# Shaping a minibinder for an EMAP domain protein

The target is an EMAP domain protein from the archaeal order Haloferacales, and the sequence used here may be just one domain of it. The site combines strands with the loops around them, presenting both nonpolar and charged side chains.

Target sequence: MQMQTRPETETEAEVADTTNESHSESEMTDIDPLTDERIDFEEFEKLDLRVAEIIETEPIEDADKLARVVVDLGIEQRQLVAGIRQLHDLDDIVGETVVVVANLEKAEIFGVESNGMLLAAGADADLLTTREDAEPGTSIQ

The binder has 67 residues and three helices, and at first the model cannot place it reliably on the target.

Starting binder: GPPPGFNKREWIREFLEEIRPHVLRMLREGYSKEEVREEVRGTNSVVSRAMLEEFDKLIEELRRELQ

The predicted pose of the binder on its target:
Amino acid sequence: MQMQTRPETETEAEVADTTNESHSESEMTDIDPLTDERIDFEEFEKLDLRVAEIIETEPIEDADKLARVVVDLGIEQRQLVAGIRQLHDLDDIVGETVVVVANLEKAEIFGVESNGMLLAAGADADLLTTREDAEPGTSIQ
Amino acid sequence: GPPPGFNKREWIREFLEEIRPHVLRMLREGYSKEEVREEVRGTNSVVSRAMLEEFDKLIEELRRELQ
Repeated sequence: MQMQTRPETETEAEVADTTNESHSESEMTDIDPLTDERIDFEEFEKLDLRVAEIIETEPIEDADKLARVVVDLGIEQRQLVAGIRQLHDLDDIVGETVVVVANLEKAEIFGVESNGMLLAAGADADLLTTREDAEPGTSIQ
Repeated sequence: GPPPGFNKREWIREFLEEIRPHVLRMLREGYSKEEVREEVRGTNSVVSRAMLEEFDKLIEELRRELQ
């Protein structure tokens, strides 16, 4: 419901100054604090993290932020949905070595099945990769 | 980096607005809050605490609207 905004300006100064200061500290360029919770090695081992290669990308119609991504996991190909459409040139990332969580439960959104999760860092959705282009299917440990 | 003018909270808000009908449909069909959370979380490679916080707010808002 955001439309063309008019400048909500100095005419409402008293109300505006009390609402803005409170909740921005976690968003302002700072890194989130580390979680206090500890996990053991067996919990970490539950994740099936694999190297993969992006072999196809396609924007998802009606979803400005989502792309369909097909990756090669070496032993099979997988389709997943990723929120990278506005953050990467989809054609340019085909062929990139990436890291995928291979054992998430399947999901479906906008009629597109997602079977895994592409890992990315930060506001840029900087794709996690390996220094030496490890082969698709390589386990991450 | 991100395009000029990129705002992560605004991006998250816009994304959640896009999926709102899907979330509402799942809630109407009786899926739990956790099931809705898992369904949507698995489709987004940009997972962060801020995303999860905003998603939880959306779920609470929609559950209230269904009553």

Every structure and binding outcome here is a computational prediction, not a measurement. In each round, a script makes substitutions in the current lead, the best binder so far, and the variant is compared with that lead.

## Helices 1 and 2

Round 1. What happens with W11Y in helix 1 and E39Q in helix 2?

Result: Computed binding goes up, and the variant becomes the current lead. The binder now has a defined position. Its Tyr11 rests against target Lys65 and hydrogen-bonds to the backbone of target Gly83, while its Gln39 lies on target Ala107 and bonds to the backbone of target Glu108. Both new side chains can donate hydrogen bonds, which may help fix the orientation.

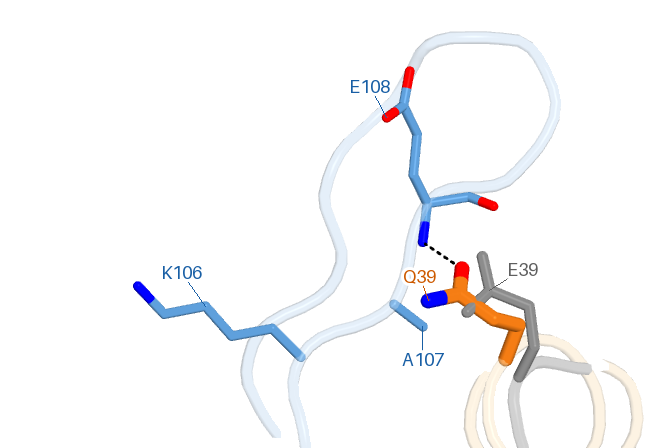
E39Q near target Lys106, Ala107 and Glu108, with the old side chain gray, the new one orange and target residues blue. These views use one predicted model apiece and draw its polar contacts as dashes; the text goes by what most predictions agree on, which may be fewer bonds.

Round 2. How does the binder respond to H22N in helix 1 and T43V in helix 2?

Result: The calculation favors the pair, and both are kept. Binder His22 bonded to the backbone of target Glu108; Asn22 bonds to that of Phe110 instead, adding contact with this residue while staying against Ile109. Binder Val43 retains threonine's contacts with target Val81 and Ile109 and its backbone-to-backbone bond with Gly83. Trading a hydroxyl for a methyl plausibly suits these nonpolar neighbors.

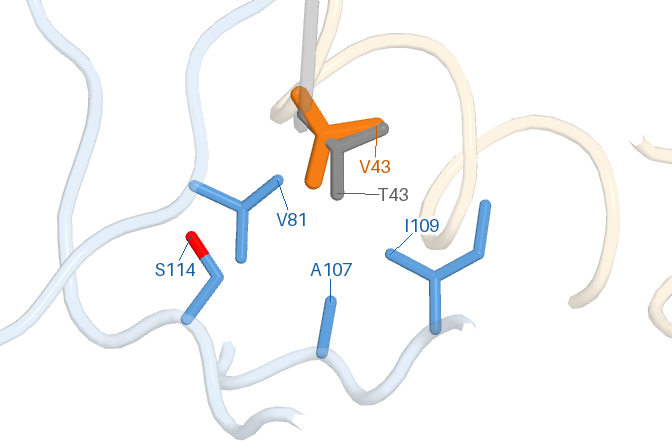
T43V with target Val81, Ala107, Ile109 and Ser114.

Round 3. What do K8M, Y11P and E18L, all in helix 1, do together?

Result: They are predicted to destabilize the complex severely and are dropped. No reliable placement remains. Binder Lys8 only grazed target Ala123, but Tyr11 and Glu18 bonded to the target backbone at Gly83 and Asp64, respectively. Their replacements cannot make those side-chain bonds, and proline may also disrupt the helix.

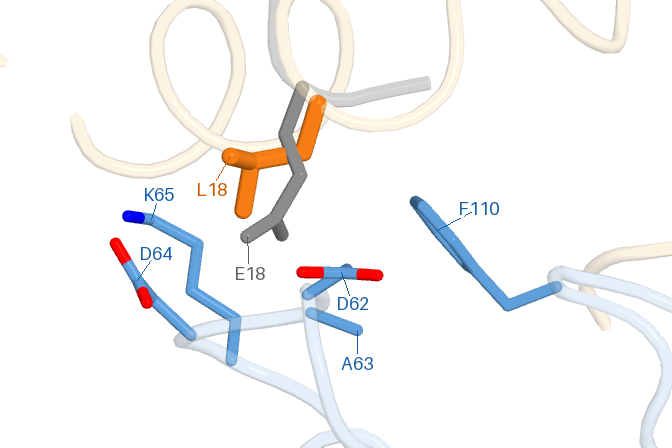
E18L laid onto the earlier design's pose, near target Ala63, Asp64, Lys65 and Phe110.

## The loop after helix 2 and its surroundings

Round 4. Where do G42I in helix 2, S45W in the following loop and F55L in helix 3 take the design?

Result: The modelled interaction gets stronger, and all three enter the current lead. Binder Gly42 and Ser45 hardly reached the target. Now Ile42 sits against target Ala107, and Trp45 spreads over target Met117, Leu119 and Ala120, bonding to the backbone of Leu118. Covering more nonpolar surface is the likely benefit. Binder residue 55 makes no lasting contact in either form.

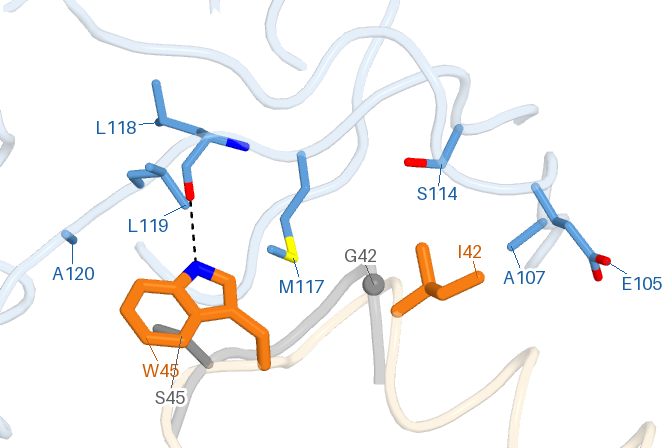
G42I and S45W with target Ala107, Met117, Leu118, Leu119 and Ala120.

Round 5. What follows from K8P in helix 1 and N44L in the loop?

Result: Computed binding falls sharply, so the current lead stands. The model can no longer settle on a binding position. Binder Asn44 had nestled against target Leu66 and Gly83, while Lys8 had no persistent partner. Proline could disturb helix 1, or leucine could fit the loop poorly; this round cannot separate the two.

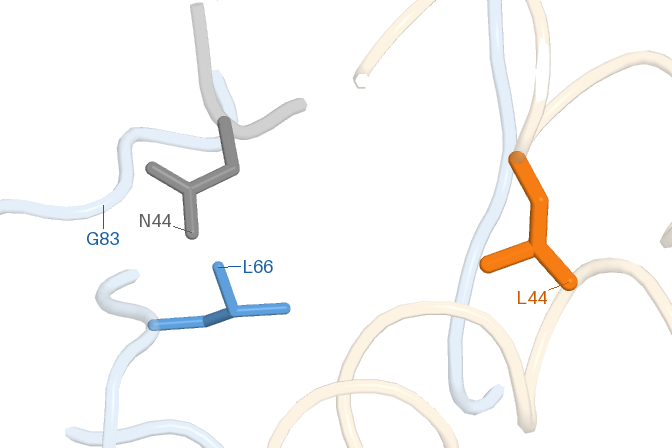
N44L laid onto the earlier design's pose, beside target Leu66 and Gly83.

Round 6. How do K8R in helix 1 and E38N in helix 2 fare?

Result: They are predicted to stabilize the complex and are carried forward. Binder Glu38 stood near target Glu105, negative beside negative, and neutral Asn38 merely brushes it, presumably easing repulsion. Binder Arg8 makes light contact with target Asp30 and Ala123, where lysine had no regular contact.

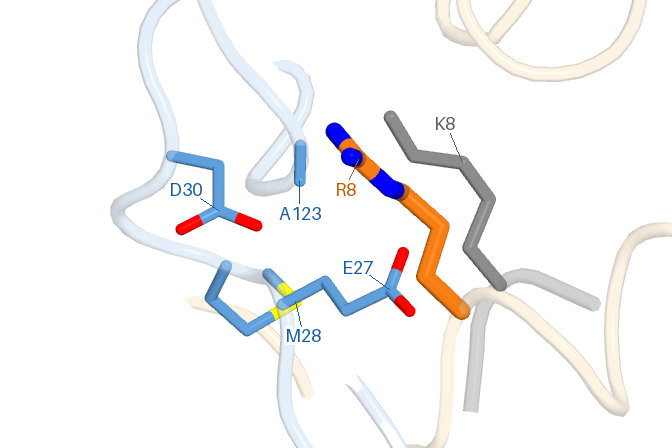
K8R with target Glu27, Met28, Asp30 and Ala123.

Round 7. What about Y11W, restoring the original helix 1 residue, with N38V in helix 2?

Result: The calculation disfavors this variant, and it is set aside. Binder Trp11 still lies against target Lys65 but lacks tyrosine's bond to the Gly83 backbone. Binder Val38 presses a nonpolar group against charged target Glu105, and binder Ile19 loses target Phe110. These costs seem to outweigh the new contacts of binder Trp45 with target Ile84 and Ala125.

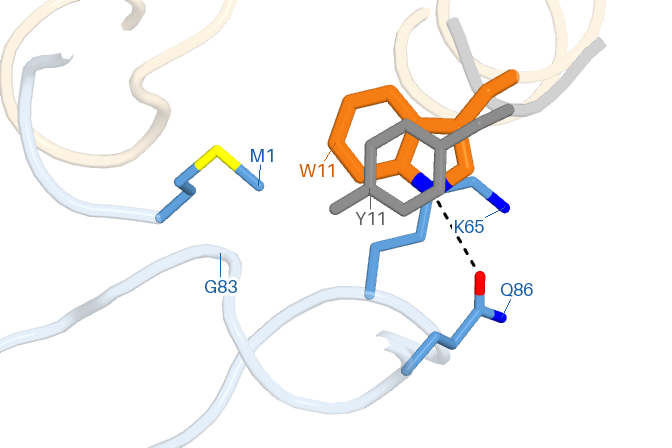
Y11W with target Lys65, Gly83 and Gln86.

Round 8. What comes of N44F in the loop and K57R in helix 3?

Result: Computed binding is essentially unchanged, and neither is adopted. Binder Phe44 only skims target Lys65, Leu66 and Gly83, whereas asparagine sat firmly against Gly83; residue 57 has no lasting contact either way. The binder shifts, with gains for its Tyr11 and Trp45 perhaps offsetting the lost bond from its Glu18 to the target Lys65 backbone. A large nonpolar residue thus appears tolerable at 44.

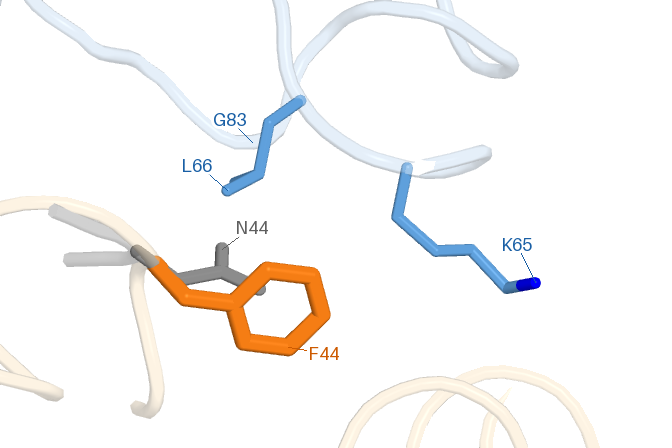
N44F with target Lys65, Leu66 and Gly83.

Round 9. What is the effect of R49Q and E53D, both in helix 3?

Result: The modelled interaction stays about level, and the current lead remains. Binder Gln49 gives up arginine's faint contact with target Asp32, and neither acid at 53 engages the target consistently. Little appears to depend on these side chains.

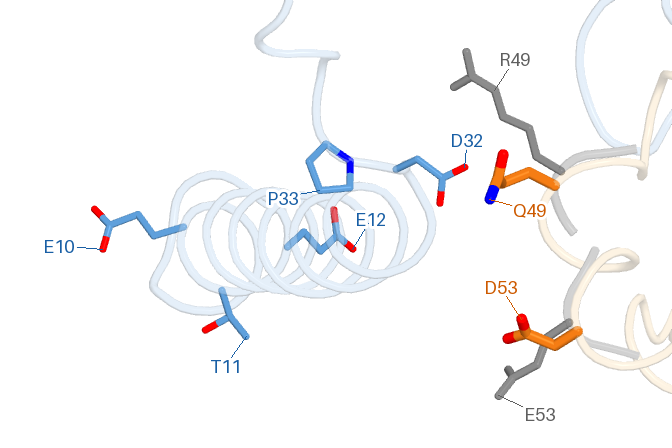
R49Q and E53D with target Glu10, Thr11, Glu12, Asp32 and Pro33.

## Around the target's Val81, Ile109 and Phe110

Round 10. How does helix 2 handle the larger side chains of I42W and V43I?

Result: Computed binding goes down, and both are discarded. Binder Ile42 touched target Leu104, Glu105 and Ala107, but tryptophan keeps only Leu104. Binder Ile43 preserves valine's contacts and adds target Leu66 and Ala107. A poor fit of the broad ring at 42 is one explanation, though crowding at 43 remains possible.

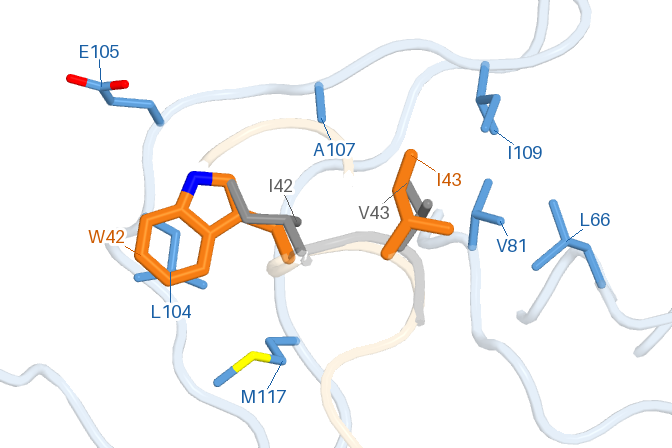
V43I and I42W with target Leu66, Val81, Leu104, Glu105, Ala107 and Ile109.

Round 11. What happens when E18R in helix 1 joins N44P in the loop?

Result: The pair is strongly disfavored by the calculation and goes no further. The binder's placement becomes uncertain. Reversing the charge at 18 might seem attractive beside target Asp64, but binder Glu18 bonded to the backbone of both Asp64 and Lys65. Arginine is poorly suited to accepting such bonds, and proline may distort the binder loop where Asn44 met target Gly83.

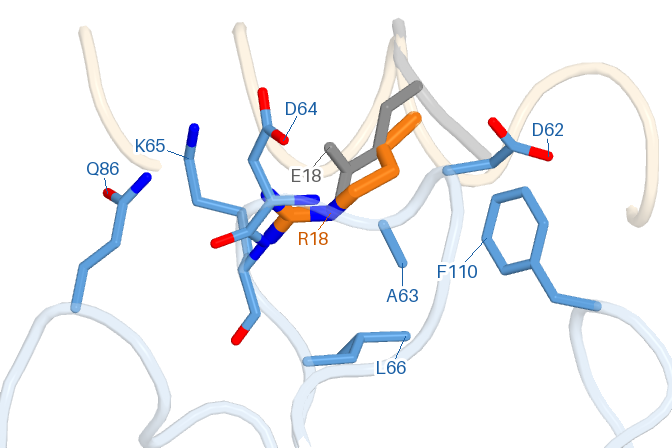
E18R laid onto the earlier design's pose, near target Asp64, Lys65 and Phe110.

Round 12. What do the smaller side chains of R25S in helix 1 and V43A in helix 2 bring?

Result: The modelled interaction gets much weaker, so the current lead is retained. The binder moves, and its Ala43 keeps target Ile109 but loses Val81 and the backbone bond to Gly83. Alanine probably underfills this spot. Binder Ser25 also gives up arginine's light touch on target Glu108.

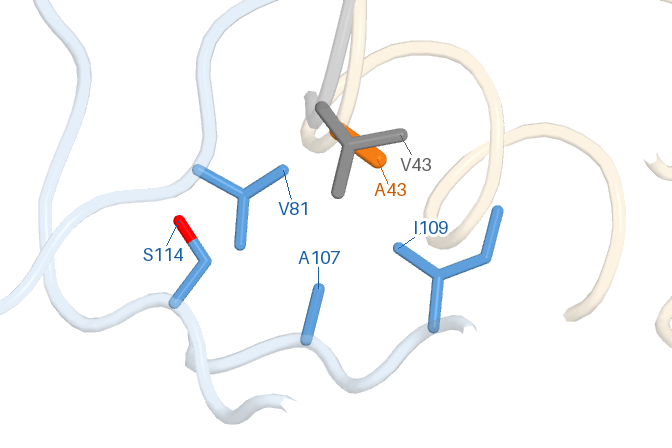
V43A with target Val81, Ala107, Ile109 and Ser114.

Round 13. How do I19L and R25A, both in helix 1, compare with the current lead?

Result: A large destabilization is predicted, and neither is kept. Binder Ile19 fitted against target Ile109 and Phe110, but leucine only grazes them, and Ala25 no longer reaches target Glu108. As the binder shifts, its Asn22 loses target Ile109 and its Gln39 loses a bond to the target Lys106 backbone. Branching at 19 may matter, although this round and the previous one both remove Arg25.

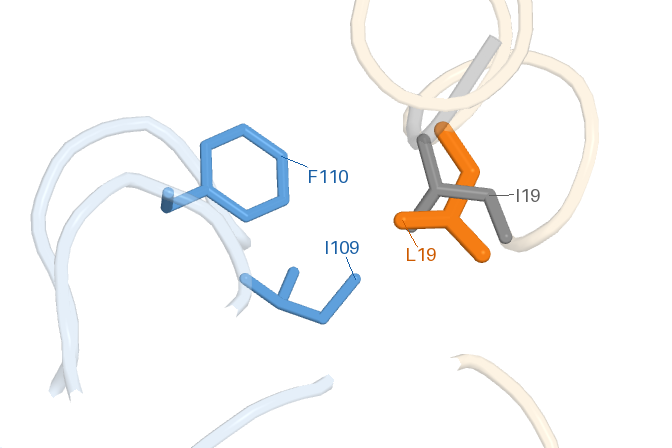
I19L with target Ile109 and Phe110.

## Helix 3 and the region near the target's Asp32

Round 14. What happens in helix 3 when K57R is paired with M51E?

Result: The calculation favors the variant, which becomes the current lead. Neither position holds a contact with the target before or after, so direct contacts do not explain the outcome. The effect may be indirect: the binder repositions, bringing its Glu18 against target Phe110 and its Trp45 against target Gly83 and Ile84.

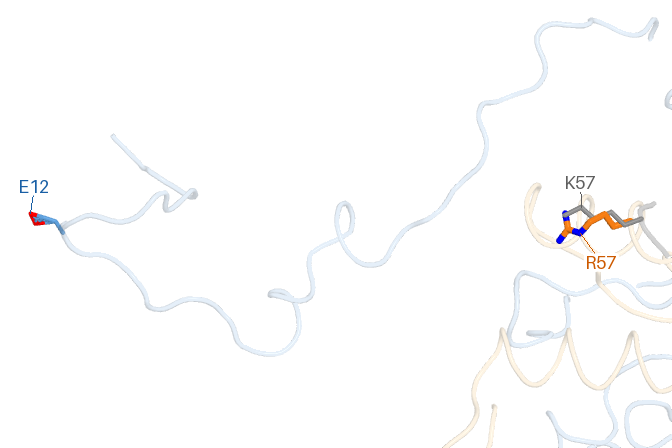
K57R with target Glu12.

Round 15. What do E14Y in helix 1 and R49K in helix 3 change?

Result: The modelled interaction gets weaker, and the pair is left behind. Binder Glu14 formed a salt bridge with target Lys65, which neutral tyrosine cannot replace. At binder position 49, a backbone hydrogen bond to target Asp32 fades to a light touch, and binder Glu18 also loses some contact. Since glutamine was tolerated at 49 earlier, the salt bridge is the likelier cause.

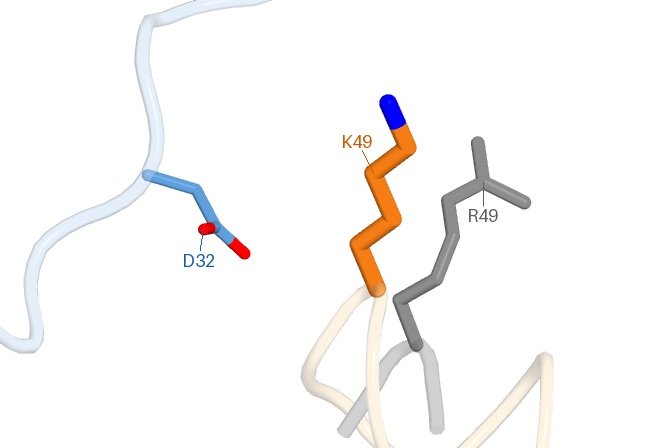
R49K with target Asp32.

Round 16. How do V46I and S48D, both in the loop before helix 3, turn out?

Result: Computed binding goes up, and both join the current lead. Their own contacts offer no explanation: binder residue 46 still has no regular partner, and Asp48, like serine, only brushes target Asp32. The loop may sit differently, since binder Trp45 regains its bond to the target Leu118 backbone. Binder Glu18 meanwhile trades close contact with target Asp64 and Phe110 for Lys65.

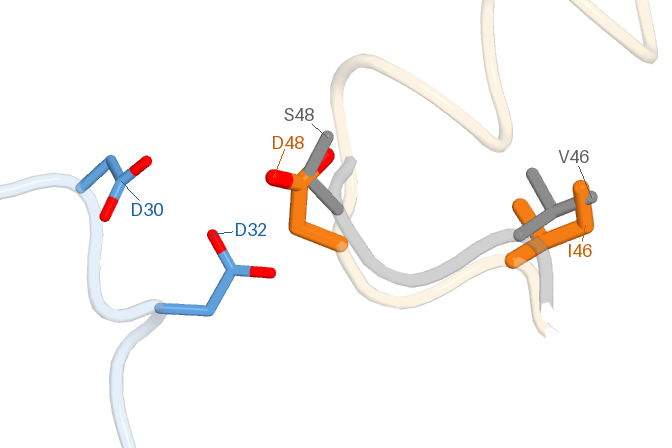
S48D and V46I with target Asp30 and Asp32.

## The helix faces near the target's Lys65 and Ala107

Round 17. What follows from N22I in helix 1 and I42T in helix 2?

Result: Computed binding drops steeply, and the substitutions are rejected. Binder Ile22 still meets target Ile109 and Phe110 but cannot make asparagine's bond to the Phe110 backbone. The smaller, more polar binder Thr42 keeps target Ala107 while losing Leu104 and Glu105. Binder Glu18 and Ile19 lose contacts too, suggesting a wider loosening.

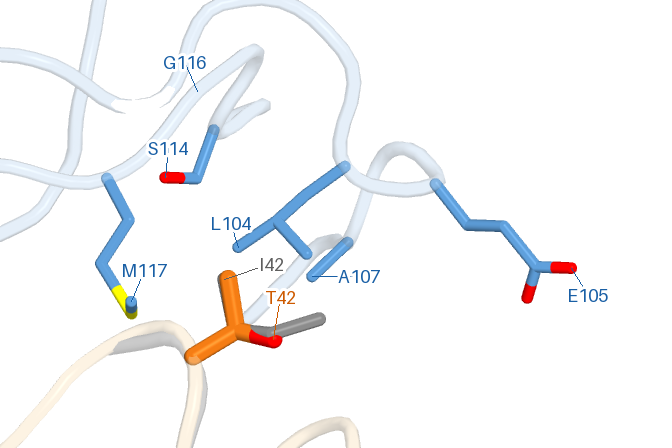
I42T with target Leu104, Glu105 and Ala107.

Round 18. How does helix 1 take Y11F together with F15N?

Result: They are predicted to destabilize the complex greatly, leaving the current lead in place. Without the hydroxyl, binder Phe11 stays on target Lys65 but loses the Gly83 backbone bond. Binder Asn15 also keeps Lys65, yet gives up phenylalanine's contact with target Leu66. Binder Asn44 loses Leu66 and Gly83 as well, so the whole patch appears less well covered.

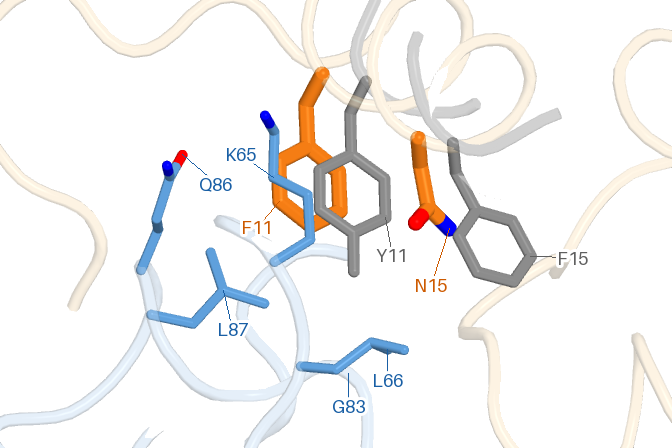
Y11F and F15N with target Lys65, Leu66 and Gly83.

Round 19. What is the outcome of F15W and N22G, both in helix 1?

Result: The calculation strongly disfavors them, and they are not retained. Binder Trp15 keeps target Lys65 but misses Leu66, as asparagine did, suggesting that shape matters here. Binder Gly22 loses target Phe110, including the hydrogen bond, and scarcely reaches Ile109. Glycine may also loosen the helix.

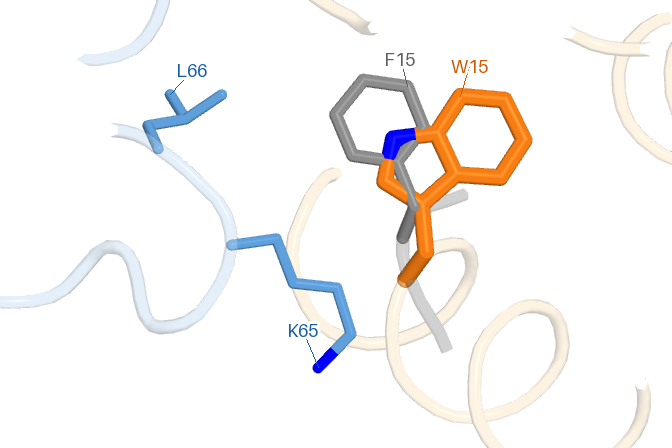
F15W with target Lys65 and Leu66.

## What this target wants from a binder

The best design emerges from round 16, carrying the substitutions of rounds 1, 2, 4, 6, 14 and 16. Its predicted binding is far better than that of the start, and its interface is modelled with confidence.

Final binder: GPPPGFNRREYIREFLEEIRPNVLRMLREGYSKEEVRNQVRIVNWIVDRAELEELDRLIEELRRELQ

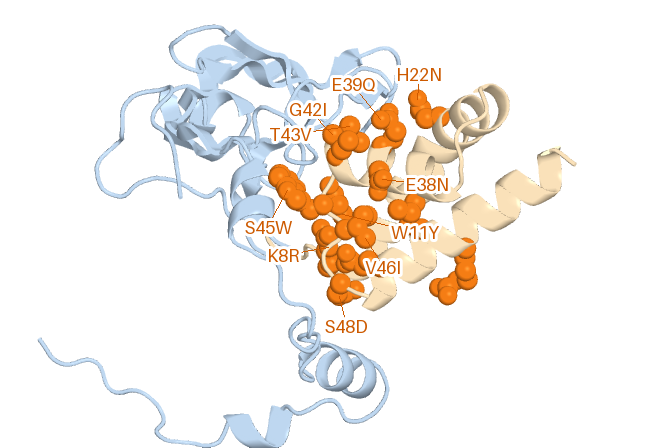
The whole final complex, with the target pale blue, the binder pale orange and side chains that differ from the start as orange spheres.

Because substitutions came in groups, the preference at each position is an inference. The predictions favor polar side chains that reach the target's backbone: binder Tyr11 to Gly83, Glu18 to Asp64 and Lys65, Asn22 to Phe110, Arg25 to Glu108, and Gln39 to Lys106 and Glu108. They also favor an acid at binder position 14 to pair with target Lys65, and a neutral polar residue at 38 beside target Glu105.

Among these, the predictions favor nonpolar side chains of closely matched shape: binder Phe15 against target Lys65 and Leu66, Ile19 against Ile109, Ile42 against Leu104 and Ala107, Val43 against Val81 and Ile109, and Trp45 across Ile84, Leu118, Ala120 and Ala125. Helix 3 looks more tolerant, though it may influence how the binder sits.

The calculations argue against proline in helix 1 or at binder position 44, against removing the hydrogen-bonding groups at 11, 18 and 22, and against shortening Arg25. Variants with either larger or smaller residues at 15, 42 and 43 are disfavored too, so fit appears to count for more than bulk.